# Shaping a minibinder for a NusG family protein

The target is a transcription termination/antitermination NusG family protein from Lachnospiraceae, or possibly one domain of it: MFFLFSQSNKLYEREGAAIWYIQQCEKGQEKAAVQSWNQLHQSEKAEAFFFTYERMKRYEGAWHLLEEPLFPGVIFLEYQEGIPSDGQTGRETTKGAVSLDTETEQFLRELGGRAHRVPMSKGIIRNGTTIVTEGPLEGKESCIRKIDRHKRLARIAGPFNVPVCREEGFWMGLEITSKS

The starting design is a 66-residue minibinder: MKTTKEVVRELKENHPDKDLKELYNLAKQEMPGANALKGFWVAMVAQTAIKTGDAEAAFEDYGVED

In silico complex, binder last:
Amino acid sequence: MFFLFSQSNKLYEREGAAIWYIQQCEKGQEKAAVQSWNQLHQSEKAEAFFFTYERMKRYEGAWHLLEEPLFPGVIFLEYQEGIPSDGQTGRETTKGAVSLDTETEQFLRELGGRAHRVPMSKGIIRNGTTIVTEGPLEGKESCIRKIDRHKRLARIAGPFNVPVCREEGFWMGLEITSKS
Amino acid sequence: MKTTKEVVRELKENHPDKDLKELYNLAKQEMPGANALKGFWVAMVAQTAIKTGDAEAAFEDYGVED
Repeated sequence: MFFLFSQSNKLYEREGAAIWYIQQCEKGQEKAAVQSWNQLHQSEKAEAFFFTYERMKRYEGAWHLLEEPLFPGVIFLEYQEGIPSDGQTGRETTKGAVSLDTETEQFLRELGGRAHRVPMSKGIIRNGTTIVTEGPLEGKESCIRKIDRHKRLARIAGPFNVPVCREEGFWMGLEITSKS
Repeated sequence: MKTTKEVVRELKENHPDKDLKELYNLAKQEMPGANALKGFWVAMVAQTAIKTGDAEAAFEDYGVED
């Protein structure tokens, strides 16, 4: 209960004290896989989820904001107190899953927030330098490997190298609002 | 350091009987700097290459570049 008595001072509590695992699902079936997992494991202090990102596409004469899986074929399992050692369901829930390192977990929490949704970032290019002015990439400019201004996307390689498309790294929304 | 394609080809050739987690552990051994997501992704590519018998198709499907 130390956590409850120091709530106004979060010195002894870390966001992300939960343990994350990653598990495969069929590409394109991330939402269904998460729903099925959560339905099956309702009695546990655990939650399945997947990450999405916002991107813009132009069709039918207009720009549209779409939401797509950030890591196709991958779902995440979050355990609040670690995986139960004696629970039958706990053993089943970790089969075929691998634990995620703390650095990657923290990075993803910052990107997707509680909704696990990465909104569009906005930025500028000044004298060849990218400065993110708004959104989850703010302060993470060093992780940007490529910017496609036409598609309003940035490729992120960060301290983890995860695939999100045919090019290595993962893509998320970034709009460059001015270049000088 | 070995590329993703080199690791996948080796896993397909030498370990076609391995499951995803075994492929993940082997991938992490071959790519000691890779985090869990990278290793898991490499393992998924390898598993697909094994199932289909076609590593080049798996590379295209997953967007692998080295």

The target site combines strand residues (Ile22, Gln24, Val74), a helix (Thr104, Leu108) and loops carrying Lys27, Val98, Leu100, Phe160 and Glu168. The binder meets it mainly through helices 2, 3 and 4.

All structures and outcomes here come from computational predictions of the interface, not from measurements. Each round starts from the best design so far, called the parent sequence, and is compared with it.

## 1. Positions 37 and 41

Problem: What happens on changing leucine 37 to phenylalanine and tryptophan 41 to histidine, both in binder helix 3?

Solution: The variant ranks far worse, and the parent sequence stays. Leu37 lightly brushed the target's Ile22, Leu100, Thr104, Leu108 and Phe160, while Trp41 lay against its Glu168. The variant cannot be placed reliably. Phenylalanine may crowd that mostly hydrophobic patch, but the two effects cannot be separated.

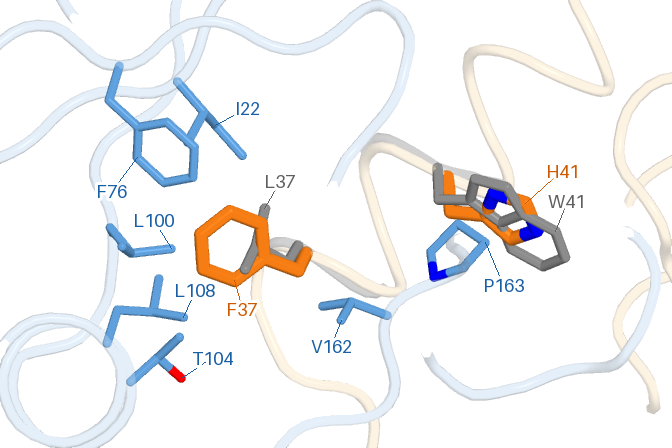
Leucine 37 to phenylalanine and tryptophan 41 to histidine, overlaid on the parent's pose, with old side chains gray, new ones orange and target residues such as Ile22 and Leu100 blue. Throughout, dashed lines are the polar contacts of just the one model drawn; the discussion ignores those that don't recur across predictions.

## 2. Positions 20 and 65

Problem: How does the binder fare with leucine 20 to glutamine and glutamate 65 to glutamine?

Solution: The predicted effect is strongly negative, and both are dropped. Leu20, in helix 2, rested against target Gln24; Glu65, in a loop, grazed the target's charged Arg155, Arg166, Glu167 and Glu168. No dependable pose remains. Losing either a nonpolar contact or a charge could be responsible.

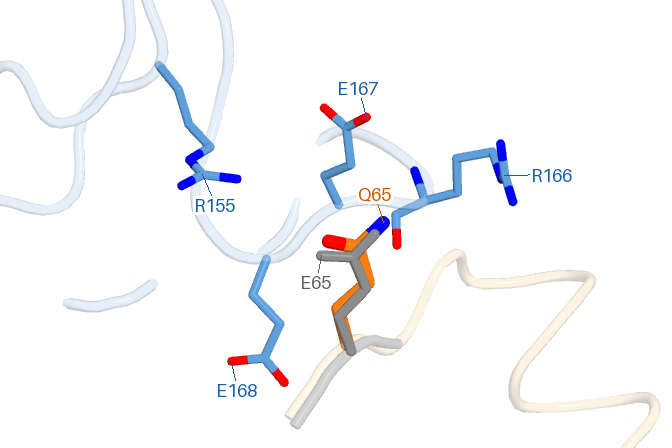
Glutamate 65 to glutamine, overlaid on the parent's pose near target Arg155 and Glu168.

## 3. Position 44

Problem: What does methionine 44 to tyrosine do in helix 3?

Solution: It ranks far worse and is discarded. Met44 fitted against target Gln24 and Val74, whereas the tyrosine variant has no trustworthy placement. A flexible chain can probably adapt to this surface in a way that a rigid ring with a hydroxyl cannot.

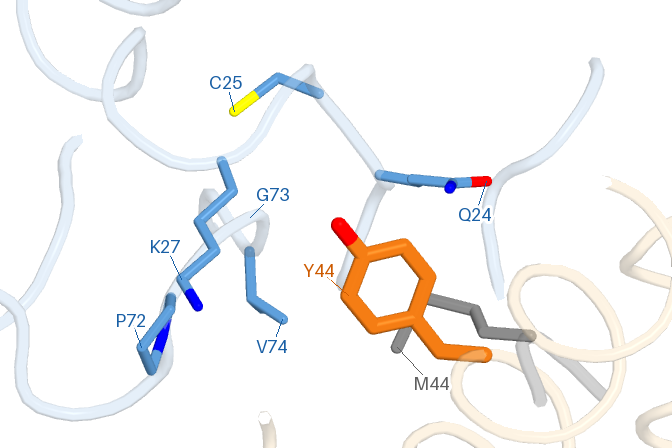
Methionine 44 to tyrosine, with target Gln24 and Val74.

## 4. Position 38

Problem: What follows from lysine 38 to phenylalanine, also in helix 3?

Solution: The modelled interaction gets stronger, and this becomes the parent sequence. Lys38 formed a salt bridge with target Glu168; Phe38 lies against that residue and Cys165. Binder Met1 and Met31 gain contact with target Cys165 and Val164, respectively, while Trp41 leaves Glu168. Covering this loop with a ring may be worth more than a charge pair competing with water.

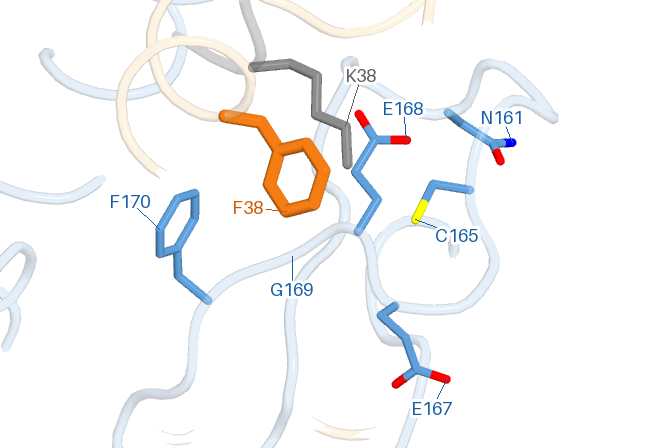
Lysine 38 to phenylalanine, with target Cys165 and Glu168.

## 5. Position 35

Problem: How does asparagine 35 to proline affect the loop before helix 3?

Solution: The ranking is about the same, so Asn35 stays. Both residues lean on target Phe160. This loop apparently tolerates proline's restricted backbone but gains nothing from it.

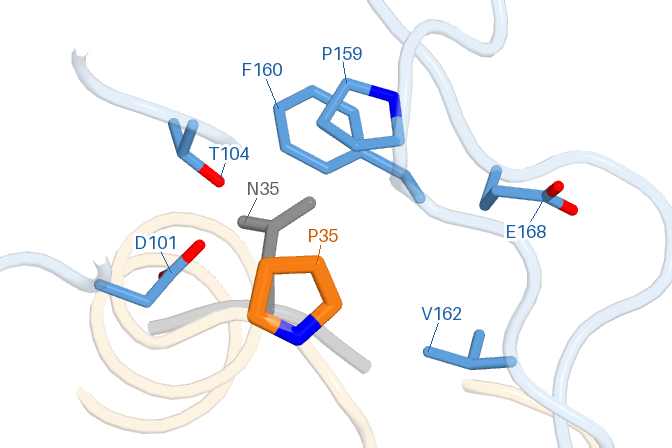
Asparagine 35 to proline, with target Thr104 and Phe160.

## 6. Position 25

Problem: What comes of asparagine 25 to lysine in helix 2?

Solution: The predicted effect is neutral, and the parent sequence stands. Neither side chain touches the target consistently, so the added charge seems to find no partner.

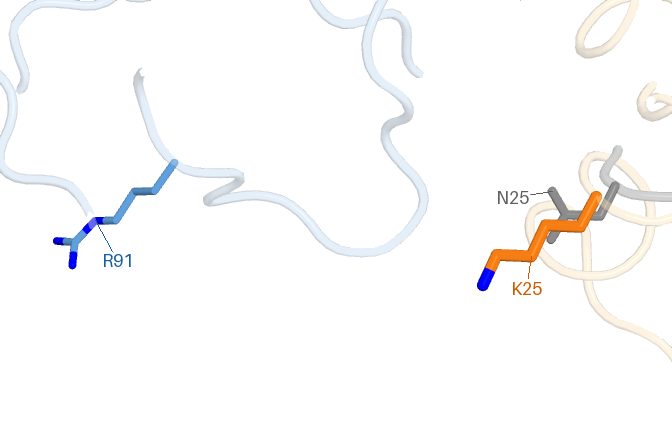
Asparagine 25 to lysine, with target Arg91.

## 7. Position 33

Problem: What is the effect of glycine 33 to tyrosine, between helices 2 and 3?

Solution: This replacement is predicted to diminish binding sharply and is set aside. Gly33 just skimmed target Val162. Tyr33 makes no lasting contact, and the binder adopts a different pose. The ring may disturb the loop or its approach to the target, though the contacts do not show how.

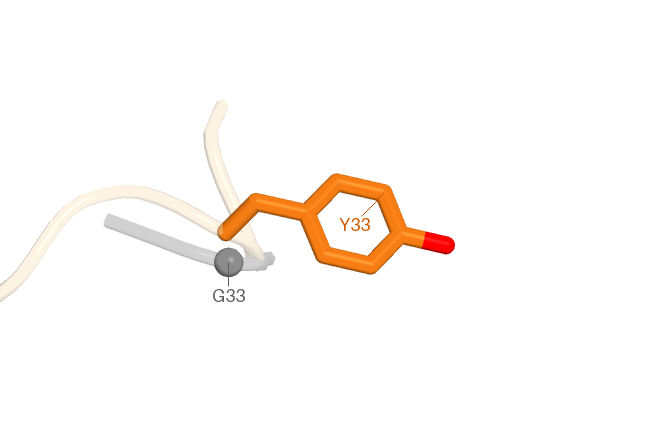
Glycine 33 to tyrosine, with the old binder overlaid on the new pose and no target residue close enough to draw.

## 8. Position 21

Problem: How does lysine 21 to isoleucine play out in helix 2?

Solution: The variant ranks better and takes over as the parent sequence. In the previous parent, Lys21 only grazed target Ala97. Ile21 settles against Gly96, although binder Met31 loses contact with target Val164. Glycine leaves the backbone accessible, and a compact nonpolar side chain probably covers it better than a long, charged one.

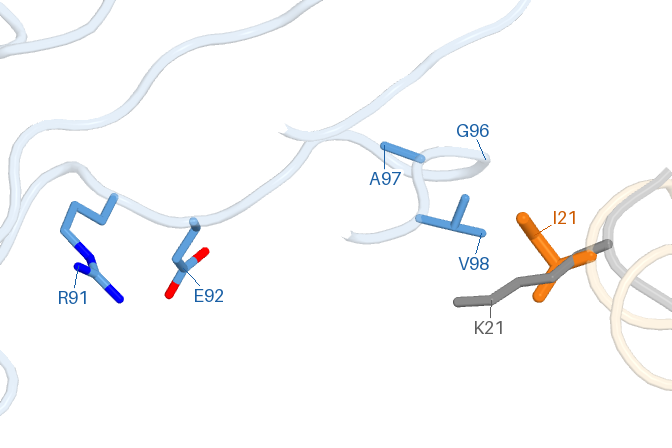
Lysine 21 to isoleucine, with target Gly96, Ala97 and Val98.

## 9. Positions 27 and 48

Problem: What about alanine 27 to valine in helix 2, together with threonine 48 to serine in helix 3?

Solution: The pair is predicted to boost binding, and both carry forward. Neither position has a persistent target contact before or after, but binder Thr4 regains a hydrogen bond to target Glu168 that the starting design had. An adjustment in how the helices sit together is plausible, though neither replacement can be credited alone.

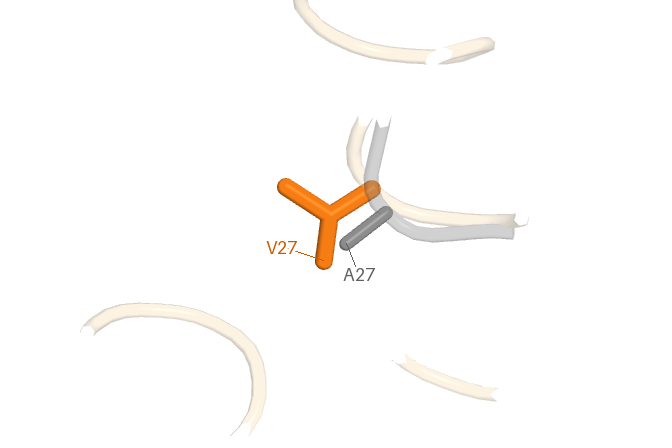
Alanine 27 to valine, with no target residue near enough to draw.

## 10. Position 61

Problem: What does aspartate 61 to glutamate do in helix 4?

Solution: The modelled interaction hardly changes, so Asp61 remains. Aspartate made a salt bridge and a backbone hydrogen bond with target Lys27. Glutamate keeps only the salt bridge, and binder Thr4 loses its bond to target Glu168. The preserved charge pair may be what matters most here.

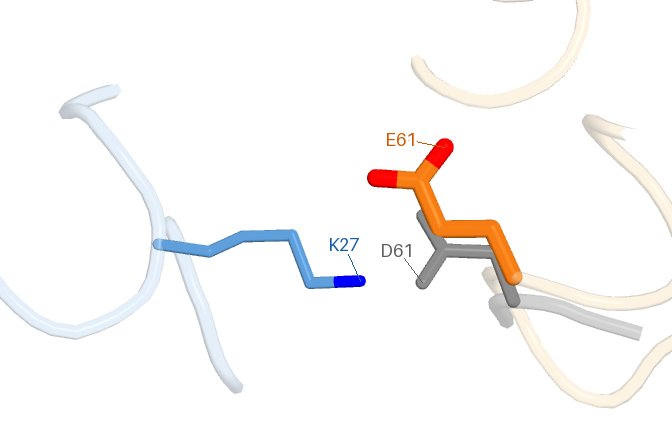
Aspartate 61 to glutamate, with target Lys27.

## 11. Positions 3 and 62

Problem: What results from threonine 3 to leucine, near the binder's N-terminus, plus tyrosine 62 to aspartate in helix 4?

Solution: The combination ranks worse and is not kept. Position 3 has no regular target contact either way. Tyr62 lay along target Lys27, and Asp62 forms a salt bridge with it instead. Binder Val64 picks up target Trp171, but the Thr4 bond to target Glu168 and the Glu65 salt bridge to target Arg155 disappear. With Asp61 already serving that lysine, another acid may offer less than a ring, though Leu3 could also contribute.

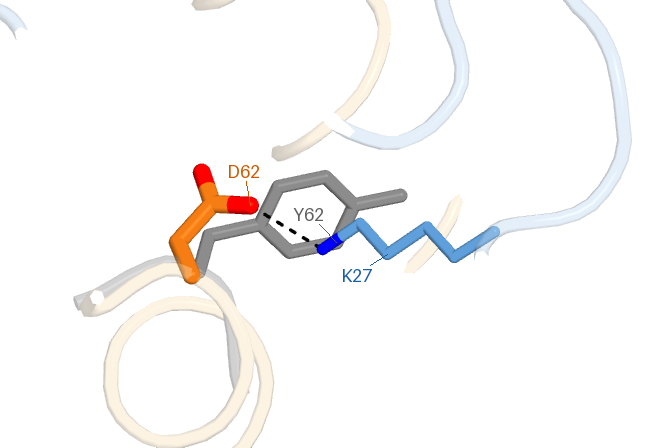
Tyrosine 62 to aspartate, with target Lys27.

## 12. Positions 20 and 21

Problem: How does helix 2 respond to leucine 20 to histidine and isoleucine 21 to tryptophan?

Solution: The predicted effect is negative, leaving the parent sequence in place. His20 meets target Gln24, as leucine did. Trp21 trades isoleucine's contact with target Gly96 for Val98, and binder Met44 gains target Gly73. The two rings may fit less snugly than the aliphatic residues, but their individual roles are unresolved.

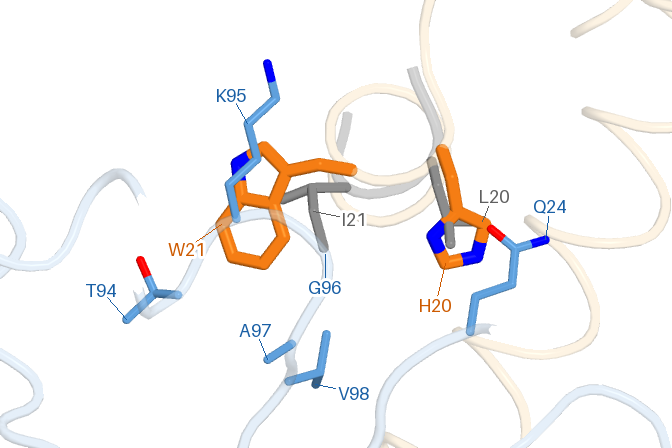
Leucine 20 to histidine and isoleucine 21 to tryptophan, with target Gln24, Gly96 and Val98.

## 13. Position 37

Problem: What happens with leucine 37 to lysine?

Solution: It ranks far worse, so leucine stays. In the current parent sequence, Leu37 nestles against target Ile22, Phe71 and Thr104. With lysine, the prediction finds no convincing pose, probably because burying a charge in this largely nonpolar patch is costly.

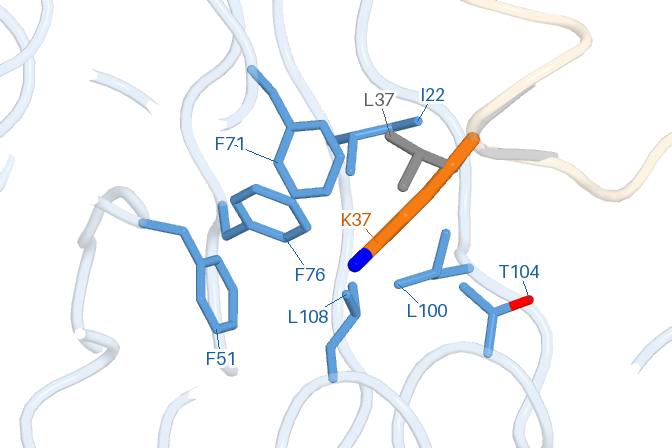
Leucine 37 to lysine, overlaid on the parent's pose among target Ile22, Phe71 and Thr104.

## 14. Position 24

Problem: Where does tyrosine 24 to glutamine, in binder helix 2, lead?

Solution: The modelled interaction gets weaker, and Tyr24 is retained. Both side chains reach target Val98, but the variant lacks the bond from binder Thr4 to target Glu168. That bond also vanished without penalty in round 10, so a likelier explanation is that an amide covers valine less well than an aromatic ring.

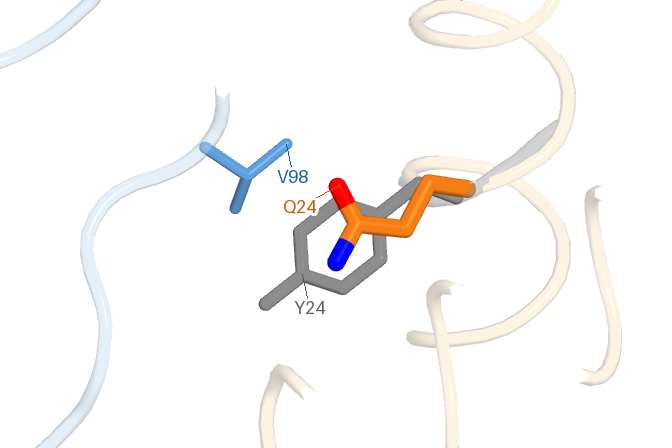
Tyrosine 24 to glutamine, with target Val98.

## 15. Position 33

Problem: What does glycine 33 to arginine bring?

Solution: The variant ranks about level with the parent sequence and is not adopted. Gly33 has no stable target contact in this parent. Arg33 brushes target Val162 and Val164, while binder Thr4 loses its bond to target Glu168. Glycine is evidently not essential, and arginine's flexibility may let it avoid the disruption seen with tyrosine.

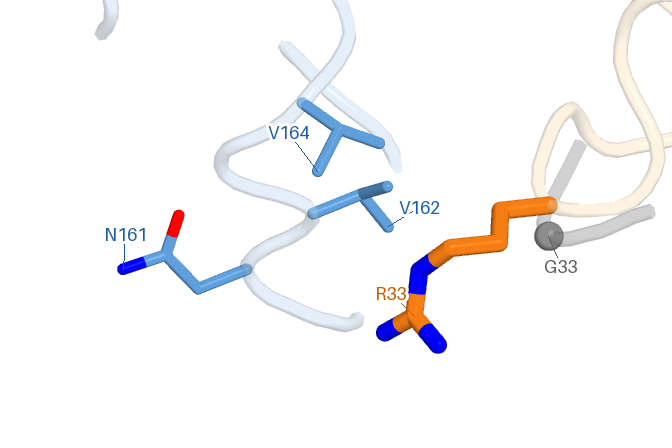
Glycine 33 to arginine, with target Val162 and Val164.

## 16. Position 37

Problem: How does leucine 37 to asparagine fare?

Solution: The predicted effect is severely negative, and Leu37 is kept. Its contacts with target Ile22, Phe71 and Thr104 give way to a complex that cannot be modelled with confidence. Asparagine is uncharged and near leucine in size, so this result, alongside lysine's, suggests that the patch needs a hydrophobic partner.

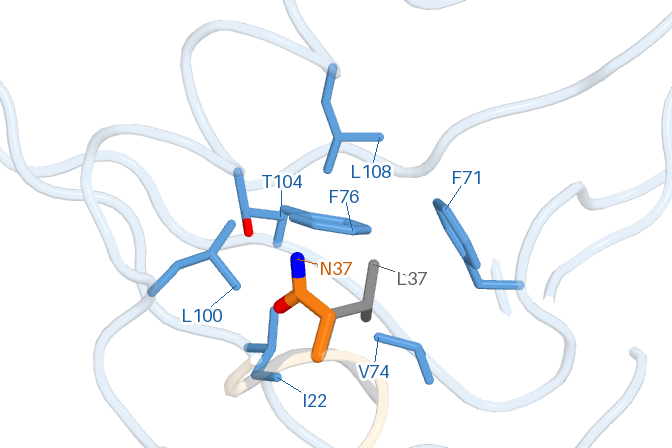
Leucine 37 to asparagine, overlaid on the parent's pose among target Ile22, Phe71 and Thr104.

## What this target wants

The best design overall comes from round 9: MKTTKEVVRELKENHPDKDLIELYNLVKQEMPGANALFGFWVAMVAQSAIKTGDAEAAFEDYGVED

It carries lysine 21 to isoleucine, alanine 27 to valine, lysine 38 to phenylalanine and threonine 48 to serine. It ranks far better than the start, with a confidently predicted interface.

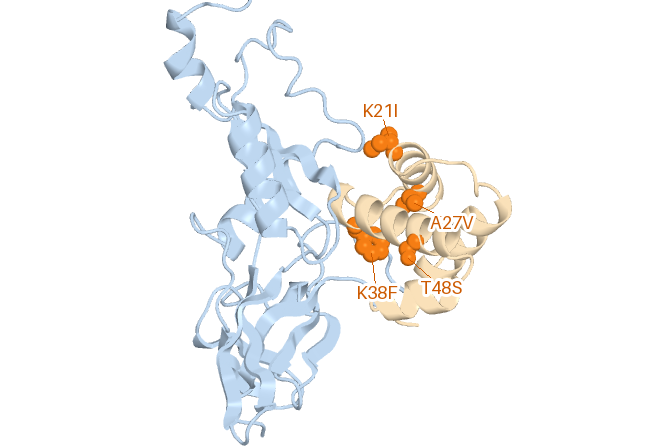
The final complex, with the target pale blue, the binder pale orange and side chains that differ from the start as orange spheres.

The predictions favor a hydrophobic helix 3: Leu37 against target Ile22 and Phe71, flexible Met44 against Gln24 and Val74, and Phe38 over Glu168. Binder Phe40, never varied, spans target Ile22 to Gln24, Val74 and Val98. On helix 2, they favor compact Ile21 at target Gly96 and aromatic Tyr24 at Val98. Val27 and Ser48 are supported as a pair.

Polar contacts complete the modelled interface. Either acid at binder position 61 suits target Lys27, Gln47 hydrogen-bonds to target Gln24, and Glu65 pairs with target Lys146 and Arg155.

The predictions argue against polar or charged residues at binder position 37, tyrosine at 33 or 44, and glutamine at 24. More tentatively, since they changed only in pairs, Leu20, Trp41, Tyr62 and Glu65 are worth preserving. Overall, the models favor well-fitted nonpolar side chains, even where a salt bridge is available.